Scientist: The target is a bacterial RNA polymerase alpha chain domain protein from Aneurinibacillus: MEVDTKELLIELEAIRSVLTKKFGEGILVDIELEKRIVRKNKYVQEGLDKYAKTINVEDIGLPSRIRNRLKRKGIETVYELVKMTEHEFYSIPNFGDKAVVEVNDILKTYGLSLSFVGVFEQEELPL

The starting minibinder is: SREEFRRRVLRFIAKLDRLIEKARRKYSPEEVEQIKEALKFNIENLRPYLTEEEYEKAMRKLSQ

How does it sit on the target?

Colleague: It has no reliably predicted position. Every structure and effect on binding here is a computational judgment of a modelled interface, not a measurement.

Scientist: True or false: the binder's K22R/L39R variant binds less tightly than the starting design.

Colleague: True, it is predicted to bind less tightly. Helix 1 keeps a positive charge at position 22, while helix 2 trades hydrophobic Leu39 for a charged arginine. Neither design docks reliably, so contacts can't explain the drop.

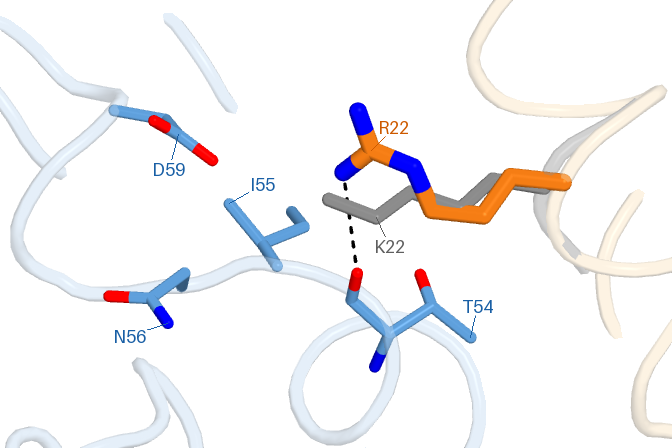
K22R near target Thr54, Ile55, Asn56 and Asp59, with the old side chain gray, the new one orange and target residues blue. Dashes in these pictures mark polar contacts in a single prediction; the description keeps to bonds found in a majority of the models.

Scientist: How would N42A change the interaction with the target?

Colleague: It would greatly strengthen predicted binding, making this the best design so far. The binder now takes a defined position, with Ala42 on helix 2 resting against target Gly111. Glycine leaves its backbone exposed, and a small methyl group probably fits there better than asparagine's polar amide. Alanine also favors helices.

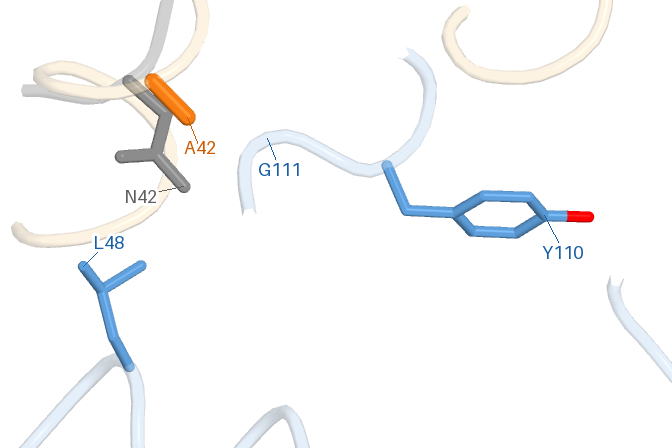
N42A beside target Leu48, Tyr110 and Gly111.

Scientist: I need a binder at least as good as the N42A design. Does adding A38P clear that bar?

Colleague: No, it is predicted to fall far short. Ala38 on binder helix 2 nestles against target Val44, Gly47 and Leu48; with proline, the docking becomes uncertain. Proline lacks a backbone hydrogen-bond donor and likely distorts this contact helix.

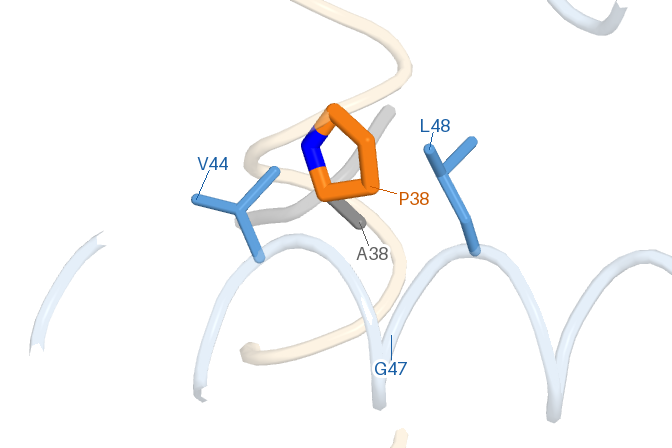
A38P beside target Val44, Gly47 and Leu48.

Scientist: True or false: I13L/I35T binds less tightly than the best design so far.

Colleague: True, much less tightly in the prediction, with no settled placement. Binder Ile13, on helix 1, has no consistent target contact, while Ile35, on helix 2, lies against target Gly47, Lys50 and Tyr51. Leucine could disturb the binder's own packing, and threonine offers less hydrophobic surface, but their effects can't be separated.

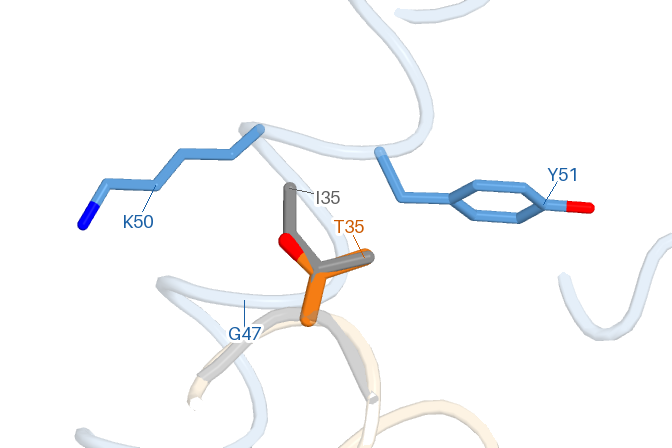
I35T overlaid on the earlier pose, by target Gly47, Lys50 and Tyr51.

Scientist: How would V9L/I20M/Y49F change the interaction?

Colleague: It would sharply weaken modelled binding and leave the pose unresolved. Beforehand, binder Val9 on helix 1 touches target Thr109, binder Tyr49 on helix 2 touches target Leu125, and binder Ile20 makes no lasting contact. Added bulk, altered internal packing or the missing hydroxyl could each be responsible.

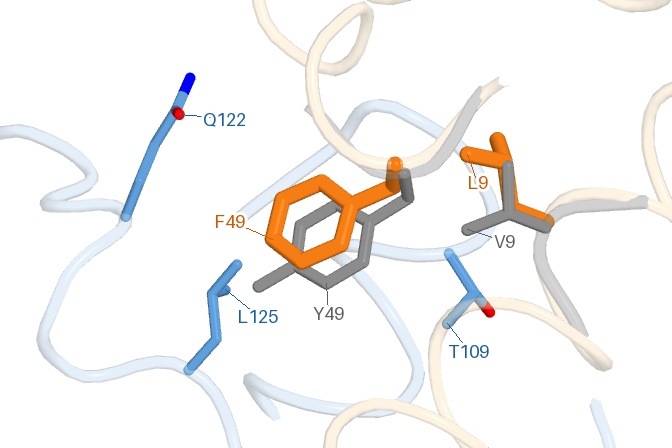
Y49F and V9L overlaid on the earlier pose, by target Thr109, Gln122 and Leu125.

Scientist: Does R2Y/F5Y at least equal the best design so far?

Colleague: Yes, it roughly matches it in predicted binding, but isn't kept. On helix 1, position 2 loses its backbone hydrogen bond to target Pro126. Binder Phe5 leans on target Lys108, Thr109 and Pro126, whereas tyrosine only grazes Asp105, Lys108 and Pro126. Those original contacts appear dispensable.

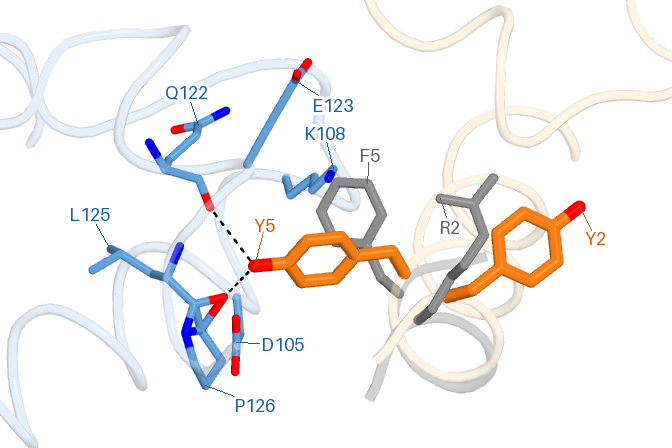
F5Y and R2Y in the new pose, near target Asp105, Lys108 and Pro126.

Scientist: True or false: Y27F/I35T binds less tightly than the best design so far.

Colleague: True, computed binding is far weaker, and the placement is uncertain. Tyr27, in a binder loop, touches target Lys50 and Thr54 and hydrogen-bonds to the Lys50 backbone. Phenylalanine lacks the hydroxyl for that bond, a plausible cost, though I35T also alters a contact with target Lys50.

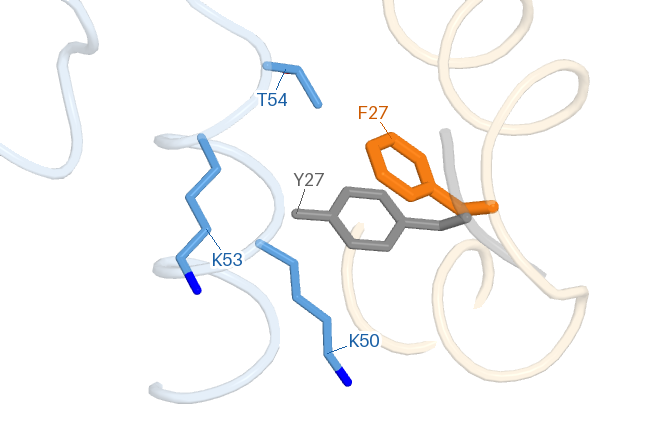
Y27F overlaid on the earlier pose, by target Lys50, Lys53 and Thr54.

Scientist: What would A38G do to the interaction?

Colleague: It likely wouldn't change predicted binding, so alanine stays. Without the methyl that meets target Val44, Gly47 and Leu48, glycine just brushes Val44 and Leu48. Binder Lys26 also loses its hydrogen bond to the target Lys53 backbone, and binder Glu31 its salt bridge to target Lys50. The contacts don't explain why this costs so little.

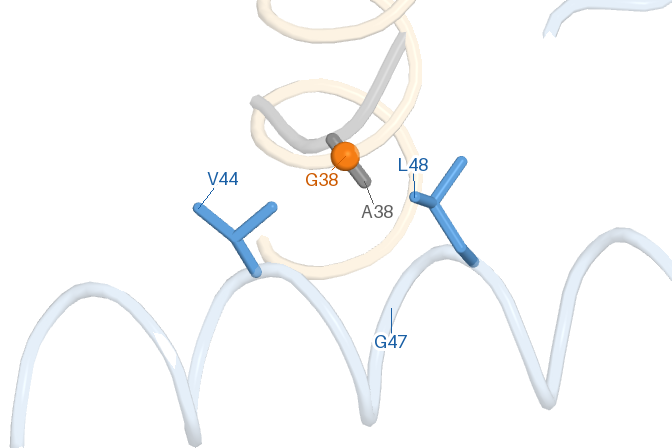
A38G beside target Val44, Gly47 and Leu48.

Scientist: I need to match the best design so far. Does F12Y/E37P manage that?

Colleague: No, its predicted binding falls far below, without a dependable pose. Binder Phe12 on helix 1 rests on target Thr109 and Tyr110, and binder Glu37 on helix 2 meets target Tyr43. The added hydroxyl may fit poorly, and proline may bend helix 2.

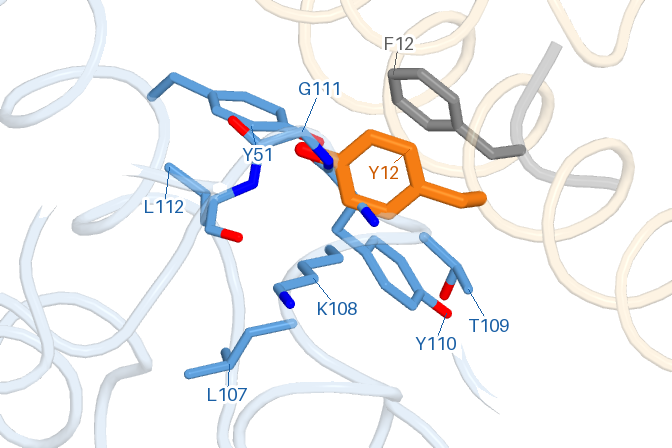
F12Y overlaid on the earlier pose, by target Tyr51, Thr109, Tyr110 and Gly111.

Scientist: True or false: K22N binds less tightly than the best design so far.

Colleague: False; predicted binding is roughly equal, and the variant isn't adopted. Lys22 on binder helix 1 hydrogen-bonds to the target Thr54 backbone, while the shorter asparagine makes no persistent contact here. That bond seems to contribute little.

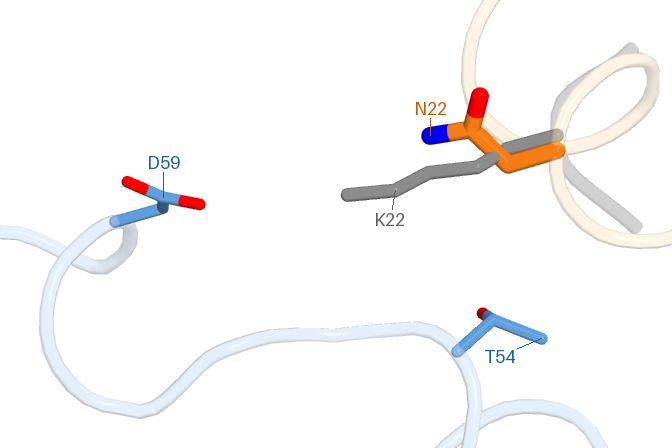
K22N near target Thr54 and Asp59.

Scientist: How would F12Y alone change the interaction?

Colleague: It is expected to weaken it greatly. One hydroxyl, added to the ring that meets target Thr109 and Tyr110, is enough to unsettle the docking, even without E37P. It may crowd the site or become buried without a hydrogen-bond partner.

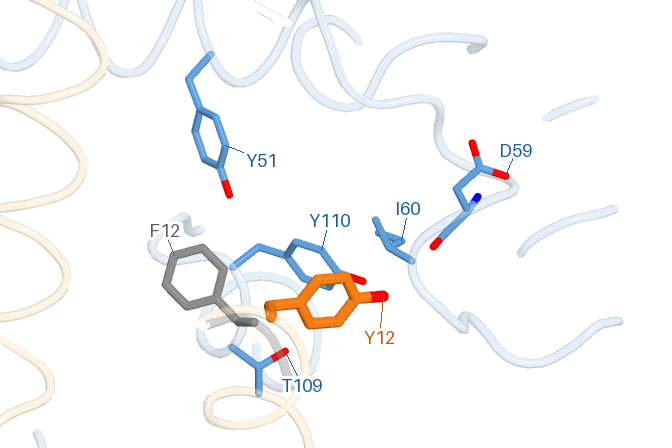
F12Y overlaid on the earlier pose, by target Tyr51, Ile60, Thr109 and Tyr110.

Scientist: With the N42A design still the bar, does F12W/E37G clear it?

Colleague: No, it misses widely in the prediction and finds no clear position. Tryptophan may be too large where binder Phe12 meets target Thr109 and Tyr110. However, glycine also removes the side chain touching target Tyr43 and can loosen helix 2, so neither mutation takes sole blame.

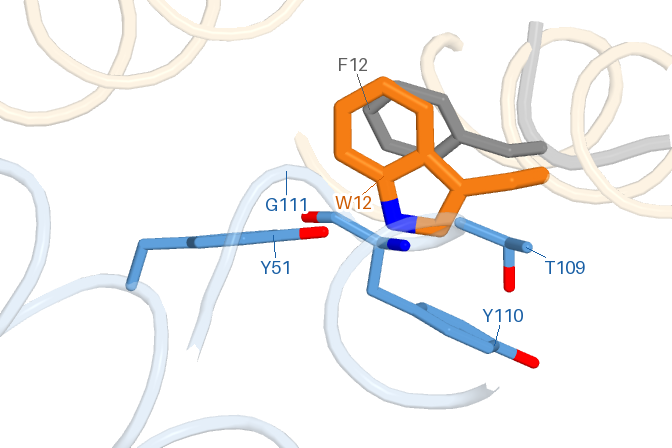
F12W overlaid on the earlier pose, by target Tyr51, Thr109 and Tyr110.

Scientist: True or false: F5W/K22N binds less tightly than the best design so far.

Colleague: False; it is predicted to bind more tightly, and both mutations join N42A. Binder Trp5 keeps target Lys108 and reaches Val119 in place of Thr109 and Pro126. Binder Arg8 gains packing, a salt bridge and a backbone hydrogen bond with target Asp105, although binder Val9 and Ala42 lose their respective contacts with target Thr109 and Gly111. This time binder Asn22 retains the bond to target Thr54. Since K22N alone is neutral, the larger ring probably drives the gain.

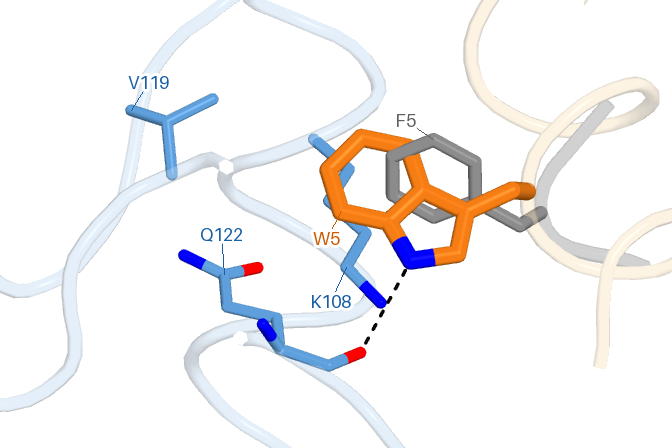
F5W in the new pose, by target Lys108, Val119 and Gln122.

Scientist: How would E4L/E33Q/I35L affect this new design's interaction?

Colleague: It would weaken predicted binding severely, leaving no trustworthy pose. Binder Glu4 on helix 1 has no regular partner, and Glu33 on helix 2 only skims target Tyr43. Leucine's different branching may fit poorly against target Gly47, Lys50 and Tyr51, but removing two negative charges could matter too.

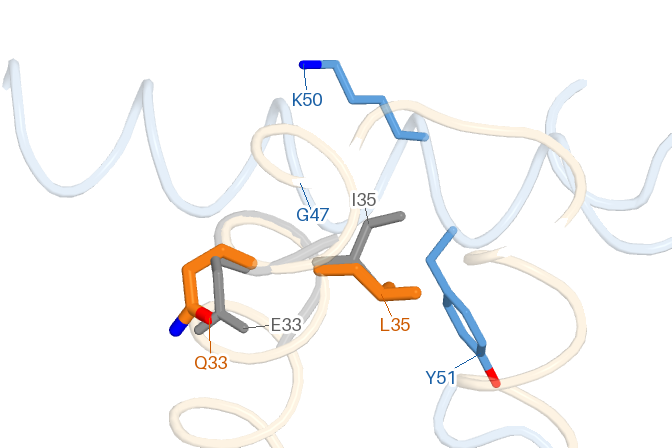
I35L and E33Q overlaid on the earlier pose, with target Gly47, Lys50 and Tyr51.

Scientist: Is K26M/I35T/A38G at least as good as the best design so far?

Colleague: Yes, it surpasses it in predicted binding, and all three are carried forward. Met26 on binder helix 1 replaces lysine's hydrogen bond to target Lys53 with packing, and still touches Thr54. Binder Thr35 keeps target Lys50 and Tyr51 but loses Gly47, while binder Gly38 only lightly touches alanine's former partners. The pose shifts: binder Trp5 gains target Asp105 and Thr109, binder Val9 regains Thr109, and binder Arg8 releases Asp105.

Smaller side chains on helix 2 may let the binder settle differently, though no mutation can be credited alone. I35T also appears in two much poorer variants, so either its partners cause those losses or its effect depends on context.

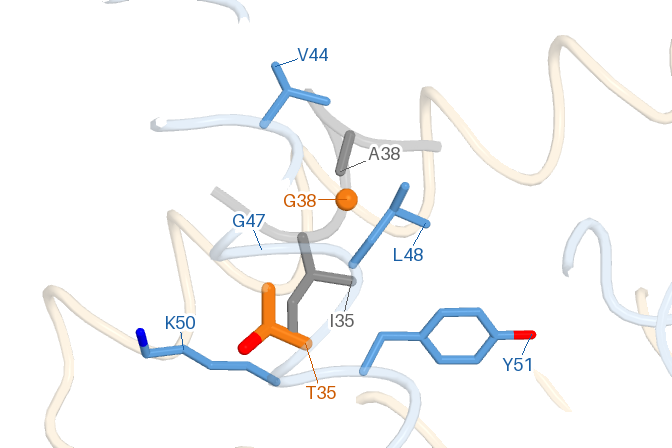
I35T and A38G beside target Val44, Gly47, Leu48, Lys50 and Tyr51.

Scientist: True or false: A23E/Q34R/A42L binds less tightly than that design.

Colleague: True, far less tightly as modelled, and the docking loses definition. Gln34 on binder helix 2 hydrogen-bonds to target Glu46, Lys50 and the Tyr43 backbone, a network arginine may not reproduce. Leucine may overfill binder Ala42's spot against target Tyr51 and Gly111. On helix 1, glutamate adds charge where Ala23 grazes target Thr54. Any of these could contribute.

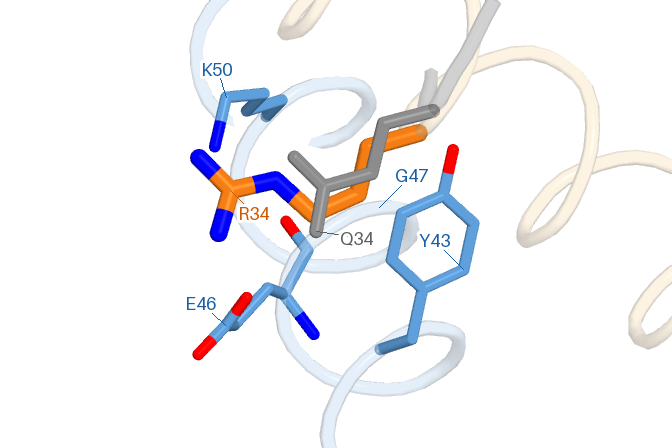
Q34R overlaid on the earlier pose, by target Tyr43, Glu46, Gly47 and Lys50.

Scientist: Which design is best overall?

Colleague: F5W/K22N/K26M/I35T/A38G/N42A, which has a confidently modelled interface and far better predicted binding than the start: SREEWRRRVLRFIAKLDRLIENARRMYSPEEVEQTKEGLKFAIENLRPYLTEEEYEKAMRKLSQ

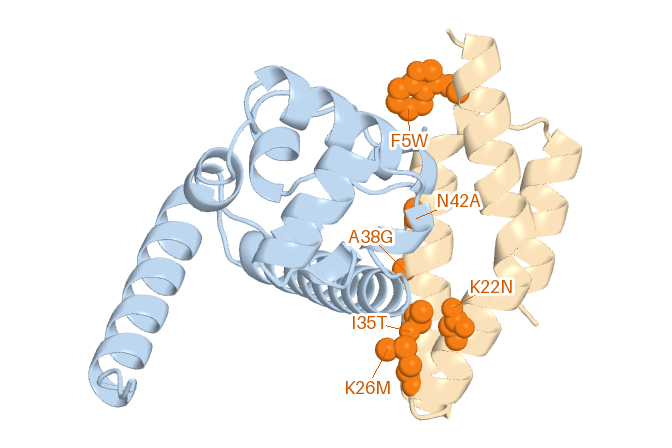
The final complex, with the target pale blue, the binder pale orange and side chains that differ from the start as orange spheres.

Scientist: So what does this target want from a binder?

Colleague: The predictions favor covering two target patches, Tyr43 to Ile55 and Asp105 to Gly111. The clearest preferences are a small alanine at binder position 42, against target Gly111, and phenylalanine at 12, against target Tyr51 and Tyr110. Tryptophan at 5 probably helps beside target Lys108, and binder Met26, Thr35 and Gly38 are favored as a set.

Binder Tyr27 and Gln34 supply hydrogen bonds around target Lys50, while binder Lys15 and Asn45 bond to target Tyr110 and Gly111, respectively. The binder's Leu19, Leu39, Phe41 and Leu46 add hydrophobic packing. These roles rest on modelled contacts, since no variant isolates them.

The predictions argue against proline at binder position 38 and tyrosine at 12. Less certainly, because they come with other mutations, they also disfavor tryptophan at 12, phenylalanine at 27, arginine at 34, helix breakers at 37, and leucine at 35 or 42.